Researcher: Which surface does the binder cover on this target, the ethyl tert-butyl ether degradation protein EthD from Halomonas?

The target sequence is: MIEVLVLYANRDGMRFDDDYFLKKHVELAKRLLRPYGLNYMRITRGSDRMSPYHAVAHLGIDSLDSFKAAIDTIGSTLFEDIPRFTDVEPLIQVSQVVWEQRLS

The starting binder, a 119-residue nanobody, is: EVQLLESGGGEVQPGGSLRLSCAASGFSLSFSFMSWYRQAPGKQREWVSHIIVQGSTKYAESVKGRFTISRDNAKNTLYLQMSSLRAEDTAVYYCARKSFIRGGTHMVWGQGTLVTVKP

A model of the two together, with the target as the first chain:
Amino acid sequence: MIEVLVLYANRDGMRFDDDYFLKKHVELAKRLLRPYGLNYMRITRGSDRMSPYHAVAHLGIDSLDSFKAAIDTIGSTLFEDIPRFTDVEPLIQVSQVVWEQRLS
Amino acid sequence: EVQLLESGGGEVQPGGSLRLSCAASGFSLSFSFMSWYRQAPGKQREWVSHIIVQGSTKYAESVKGRFTISRDNAKNTLYLQMSSLRAEDTAVYYCARKSFIRGGTHMVWGQGTLVTVKP
Repeated sequence: MIEVLVLYANRDGMRFDDDYFLKKHVELAKRLLRPYGLNYMRITRGSDRMSPYHAVAHLGIDSLDSFKAAIDTIGSTLFEDIPRFTDVEPLIQVSQVVWEQRLS
Repeated sequence: EVQLLESGGGEVQPGGSLRLSCAASGFSLSFSFMSWYRQAPGKQREWVSHIIVQGSTKYAESVKGRFTISRDNAKNTLYLQMSSLRAEDTAVYYCARKSFIRGGTHMVWGQGTLVTVKP
């Protein structure tokens, strides 16, 4: 399993439409990534204006190969939607999940 | 910051070869759809080749069989090997990646490298 982080940095004067992001973009991403092994999605918002990131999307995906196929197939549709909610170029970190435990 | 830097252009005789490089920084080439474009004097910028995230390649008909796109993920560098060069290949060559925000709509461009094929 891999986890993909999509990080939107805080910047002075940035535009970020939180309502569109949560109601439209996240739903679009969920729908398009589901066939490519999306297992979970979590959105976090920075606690305050001094947080390095305004928002972070956390995507759990079955495999690296599934994610590569997703980018090549539906990636352009997702990327084309980004300007509708922000002028911040996201940073993308692709990582292996090497440990996980749910604690009551 | 996302940056692309092309190199390897120059003057060459017809039938000659050149290898262009595009050094990327601020992102991983292994997770990016990467392309080469070119712009001849007085013409619009045109697509030359691309390599998708899974590694499949495609070429414009005018260069098929003569040009090869490749990448070295360890060096984060995209390549265009050009062979059997012709006068019509004279152009500024650009590597490109899709942008996640507006800026040239969906592309991040390098500054370009000039290839001149002398008649």

Modeller: The site spans a helical stretch of the target from L64 to P83, a loop from D87 to P90, and the strand residues L91 and V94. Numbering is sequential along each chain, not by an antibody scheme. Every structure and outcome here is a computed prediction, with no assay behind it.

Researcher: Take F100Y in CDR3. The starting binder has no reliable placement, so F100's partners are unknown. Does the variant lose affinity?

Modeller: Yes, predicted affinity is lost. The variant cannot be placed reliably either, so contacts offer no explanation. The start remains the template, meaning the best design so far, on which each edit is made.

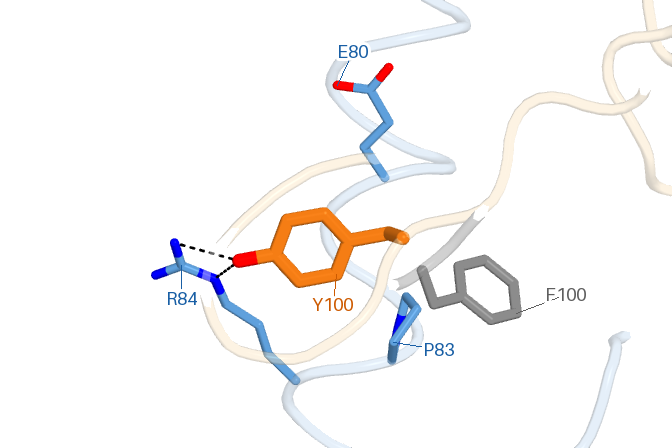
F100Y near target E80, P83 and R84, with the old binder laid onto the new pose, the old side chain gray, the new one orange and target residues blue. In every panel, a dashed line is a polar contact in that particular model; the discussion ignores those that don't recur across predictions.

Researcher: Suppose H106R were present, at another CDR3 position with unknown partners. Would this be a poorer binder?

Modeller: Yes, a poorer one is predicted, and the template stays. Its placement is still uncertain, leaving the cause open.

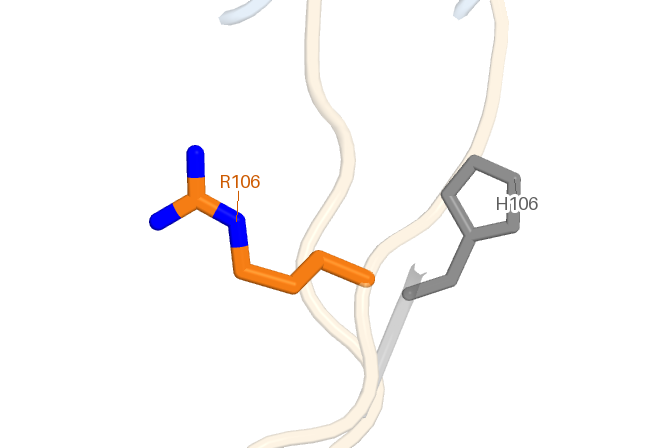
H106R, with the old binder laid onto the new pose and no target residue close enough to draw.

Researcher: I only have budget for variants that improve binding. Does I52S qualify? I52, in CDR2, has no assignable contacts.

Modeller: It qualifies; predicted binding goes up, and I52S enters the template. The binder now has a defined position, with S52 hydrogen bonding to target D72. A small hydroxyl probably suits that carboxylate better than a bulky hydrocarbon does.

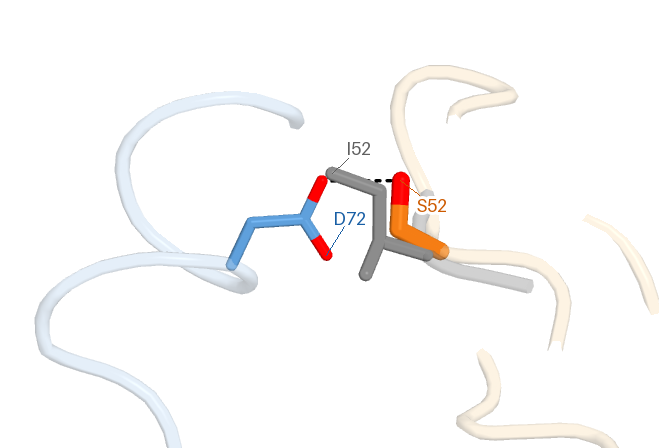
I52S beside target D72.

Researcher: In this template, F100 rests against target F79 and E80. Real talk, is F100K bad news for binding?

Modeller: Yes, modelled binding suffers badly, so F100 stays. The binder loses its defined position, perhaps because a flexible, charged lysine cannot replace a ring against target F79, even with an acid nearby.

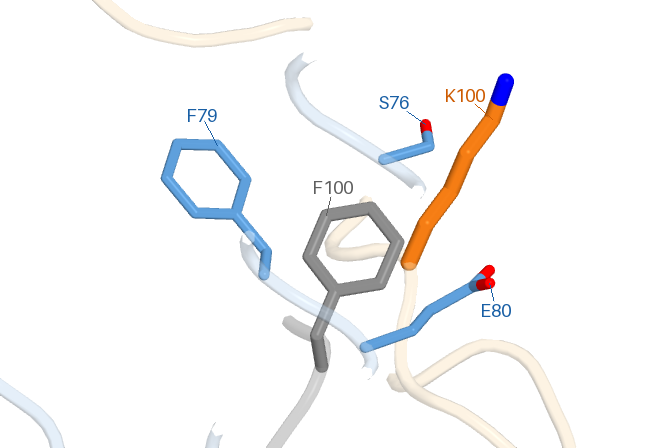
F100K laid onto the earlier design's pose, near target S76, F79 and E80.

Researcher: Return to F100Y, now replacing that ring against target F79 and E80. Describe how it binds compared with the template.

Modeller: It is predicted to bind more tightly, and is carried forward. Y100 touches the same residues, so contacts alone don't explain the gain. This edit hurt in the first round, which suggests that its value depends on having S52 in the binder.

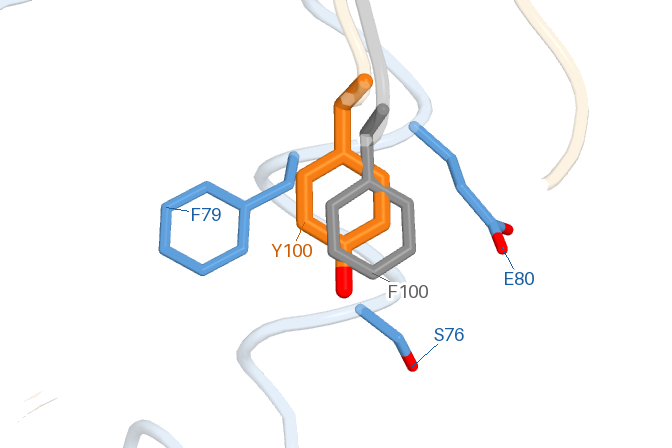
F100Y beside target S76, F79 and E80.

Researcher: S32 in CDR1 makes no lasting target contact. Does the S32Y variant lose affinity?

Modeller: No, predicted affinity is about preserved, and the template keeps S32. Y32 grazes target P90 and I92, while binder I101 picks up target D87 and V88. Apparently these extra contacts bring little net benefit.

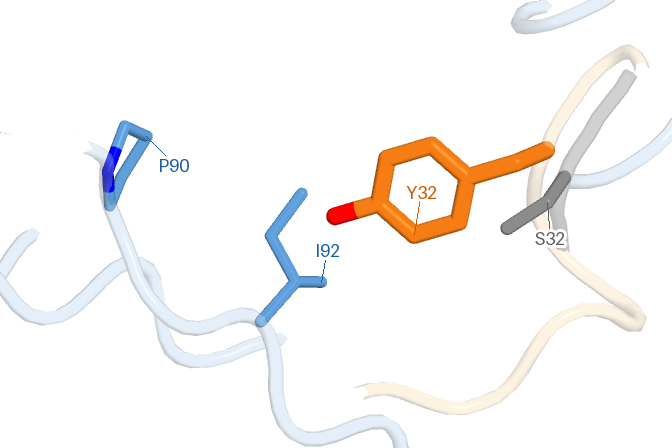
S32Y beside target P90 and I92.

Researcher: Q54 in CDR2 lies against target K68, A69 and D72, with a backbone hydrogen bond to D72. Would Q54T make a poorer binder?

Modeller: Yes, a far poorer one in the predictions, with no dependable placement. Threonine is shorter and branches near the backbone, so it may lack glutamine's reach or distort the loop. Q54 stays.

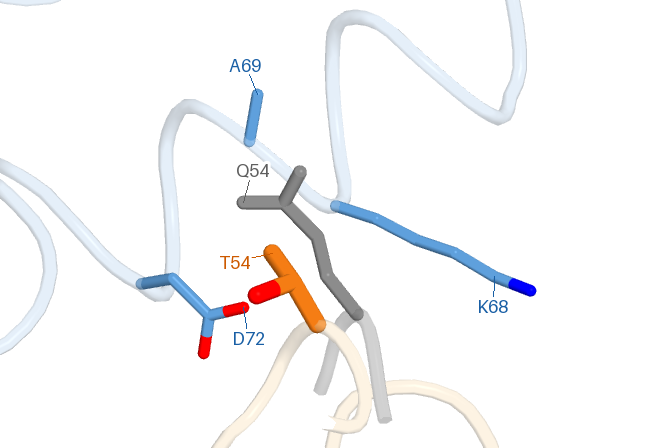
Q54T laid onto the earlier design's pose, near target K68, A69 and D72.

Researcher: R102 in CDR3 only brushes target P83. Does R102Y qualify for my budget?

Modeller: It doesn't; computed binding goes down, so R102 stays. Tyrosine makes the same glancing contact, which leaves the loss unexplained.

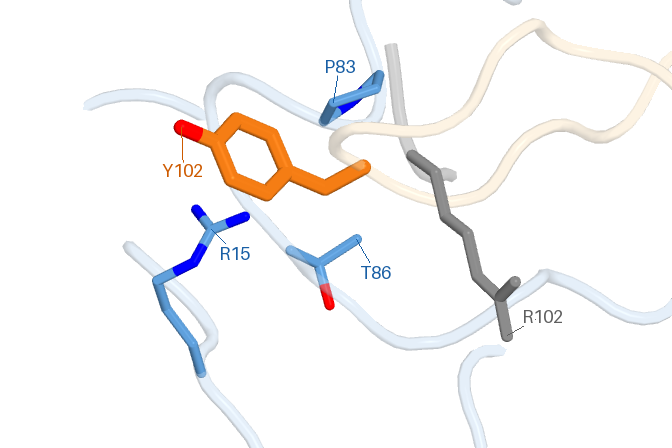
R102Y near target R15, P83 and T86.

Researcher: I101 in CDR3 leans on target E89. Is I101T bad news?

Modeller: No, the prediction is neutral news, and the template keeps I101. T101 still lies against target E89 and adds a hydrogen bond to it, which may just offset the loss of nonpolar surface.

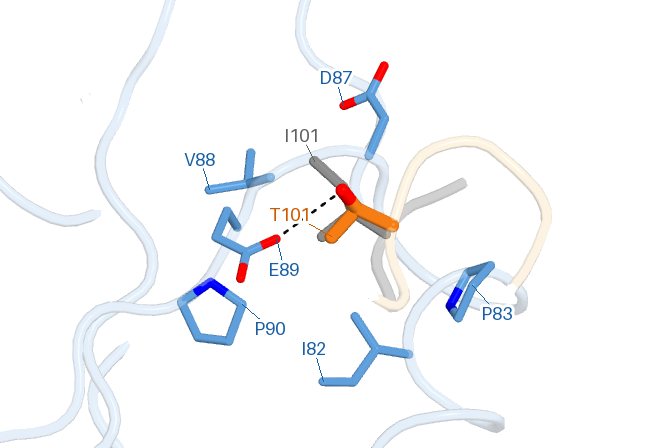
I101T near target I82, P83 and the loop from D87 to P90.

Researcher: S30 in CDR1 hardly reaches target K68. How does S30E bind compared with the template?

Modeller: More tightly, as modelled, and it joins the template. E30 lies along target K68 and forms a salt bridge with it, while binder I101 gains contact with target D87. Glutamate probably supplies both the length and the charge to engage the lysine.

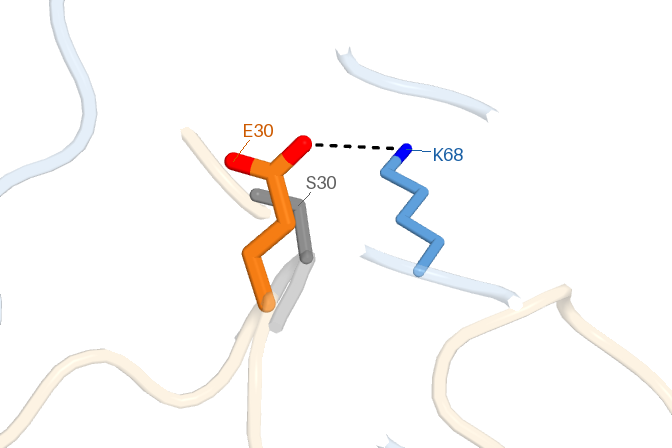
S30E beside target K68.

Researcher: F31 in CDR1 nestles among target L64, F67, K68, I71 and V94. Does F31P lose affinity?

Modeller: Yes, a great deal of predicted affinity is lost, and the edit is dropped. The variant has no trustworthy placement. Proline likely leaves this mostly hydrophobic patch unfilled, and may also bend the loop unfavorably.

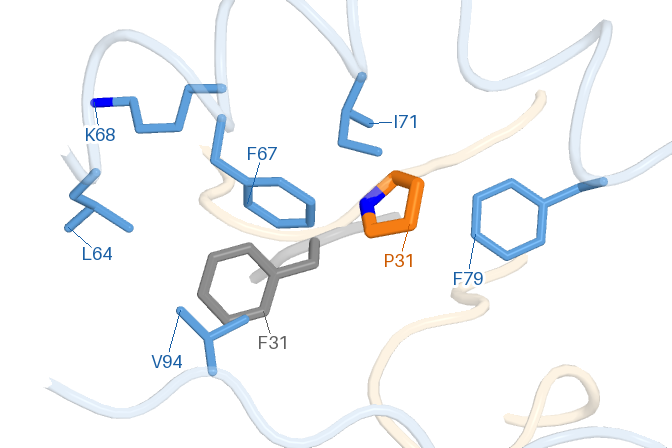
F31P near target L64, F67, K68, I71, F79 and V94.

Researcher: Suppose F31R replaced the ring in that same patch. Would the binder be poorer?

Modeller: Yes, far poorer by prediction, again without a settled position, so F31 stays. Arginine is large, but burying its charge is costly. Together, these rounds suggest that the patch needs nonpolar bulk.

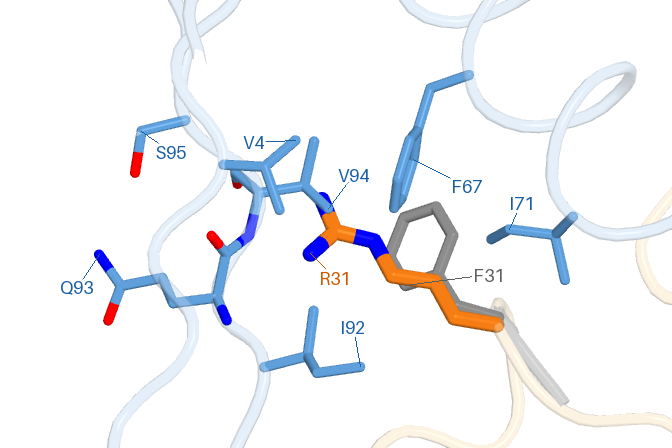
F31R laid onto the earlier design's pose, near target residues including F67, I71, I92 and V94.

Researcher: V53 in CDR2 contacts target K68, I71 and D72, with a backbone hydrogen bond to D72. Does V53I earn a place in my budget?

Modeller: It doesn't; predicted binding falls sharply, and V53 stays. I53 keeps the same partners and the hydrogen bond, so the contacts don't account for the drop. One possibility is that the extra carbon strains a snug fit.

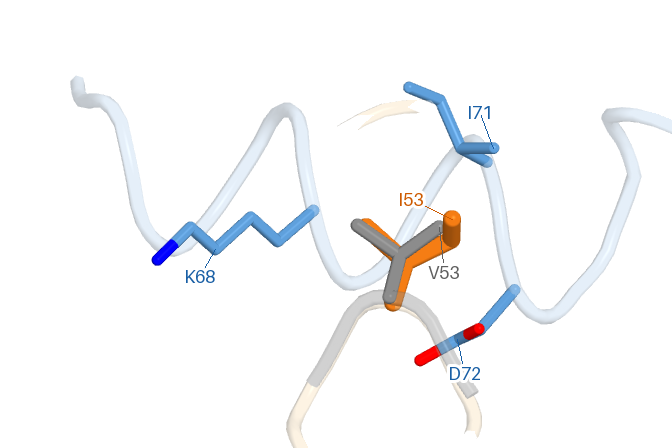
V53I beside target K68, I71 and D72.

Researcher: F33 in CDR1 has no consistent contact with the target. Frankly, is F33P bad news?

Modeller: No, good news: predicted binding rises, and F33P enters the template. P33 sits against target I71. Its compact ring may fit where phenylalanine cannot, or hold the loop in a useful shape.

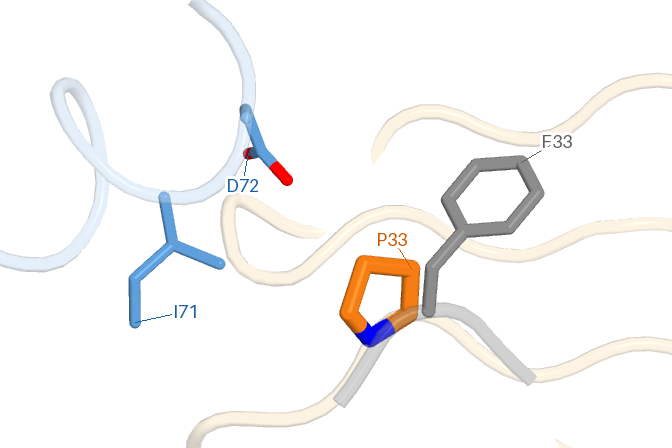
F33P beside target I71 and D72.

Researcher: R97 in CDR3 forms a salt bridge with target E89. Describe how R97K binds relative to the template.

Modeller: It is expected to bind more weakly, so R97 stays. K97 has no persistent target contact. Binder P33 also leaves target I71, and binder K98 loses its salt bridge to target E80, although binder Y100 gains contact with E80. Charge alone seems insufficient; arginine's reach and broad guanidinium group probably matter.

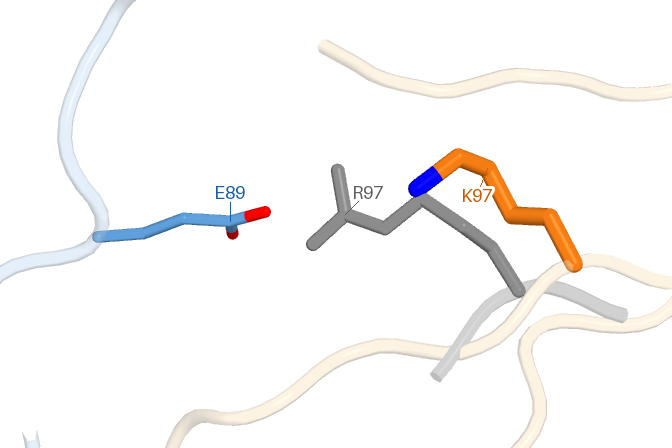
R97K near target E89.

Researcher: Binder I101 now lies along target D87, V88 and E89. Does I101Y lose affinity?

Modeller: Yes, modelled affinity is lost, and I101 stays. Of those partners, Y101 retains only E89. Binder Y100 gains target S76 and E80, but binder V2, P33 and K98 lose their respective contacts with target E89, I71 and E80. Since threonine is tolerated, this spot may suit compact, branched side chains, with a large ring shifting the interface.

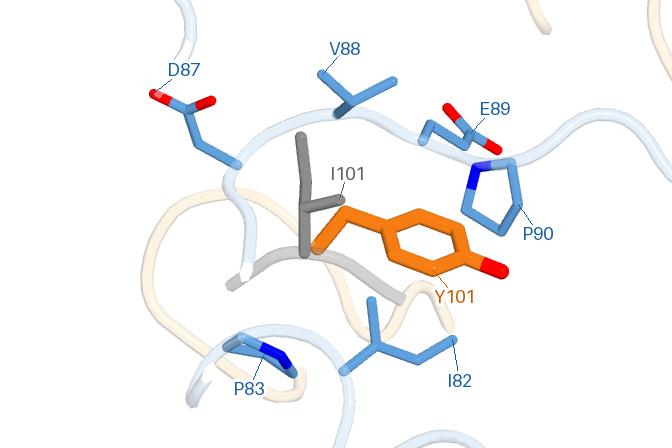
I101Y near target I82, P83 and the loop from D87 to P90.

Researcher: Binder E30 rests on target K68 and pairs with its charge. Suppose E30Y were present. Would the binder be poorer?

Modeller: Yes, poorer as computed, so E30 stays. Y30 still touches target K68, but a hydrogen bond replaces the salt bridge, and binder F31 loses contact with that lysine. With glutamate ahead of both serine and tyrosine, negative charge is the likely advantage.

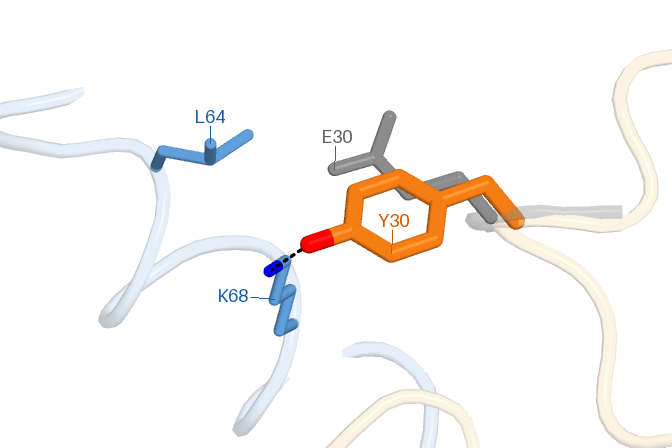
E30Y beside target L64 and K68.

Researcher: Binder Y100 now sits against target F79, E89 and P90. Does Y100N qualify as an improvement?

Modeller: It doesn't; predicted binding drops steeply, and Y100 stays. N100 touches target F79 and P83 but gives up E89 and P90, while binder V2 loses target E89. As with lysine, the missing aromatic surface is the probable cause.

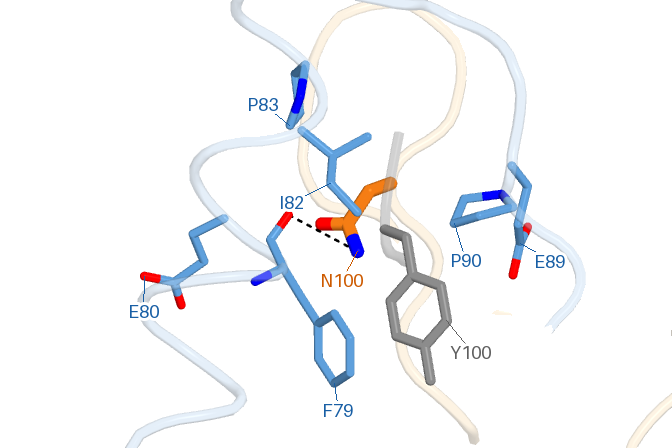
Y100N near target F79, E80, I82, P83, E89 and P90.

Researcher: Which design ranks highest overall?

Modeller: The one carrying S30E+F33P+I52S+F100Y. It is predicted to bind far better than the start, with a confidently modelled interface.

Its sequence is: EVQLLESGGGEVQPGGSLRLSCAASGFSLEFSPMSWYRQAPGKQREWVSHISVQGSTKYAESVKGRFTISRDNAKNTLYLQMSSLRAEDTAVYYCARKSYIRGGTHMVWGQGTLVTVKP

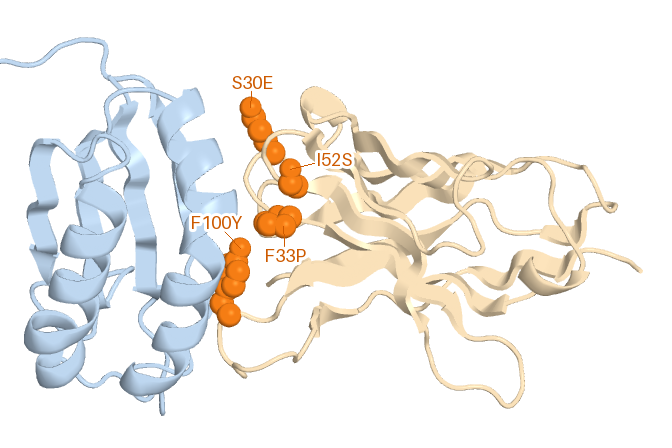
The whole final complex, with the target pale blue, the binder pale orange and side chains that differ from the start as orange spheres.

Researcher: What does this target want from a binder?

Modeller: In CDR1, the predictions favor a large nonpolar ring, F31, against target L64, F67, K68, I71 and V94. Beside it, they favor acidic E30 for target K68 and compact P33 against target I71. In CDR2, they favor small, polar S52, then V53 and the longer Q54, all hydrogen bonding to target D72 through side chain or backbone.

In CDR3, they favor aromatic Y100 against target F79, E89 and P90, and a compact, branched residue at 101 along the target loop. Basic R97 and K98 pair with target E89 and E80 respectively, and framework V2 also touches E89, though no round edits K98 or V2.

The largest predicted losses argue against proline or arginine at binder position 31, isoleucine at 53, threonine at 54, and lysine or asparagine at 100. Lysine at 97 and tyrosine at 30, 101 or 102 are also disfavored, as is arginine at 106 in the starting design. Even conservative swaps can cost predicted affinity here, so shape and reach appear to matter alongside charge and polarity.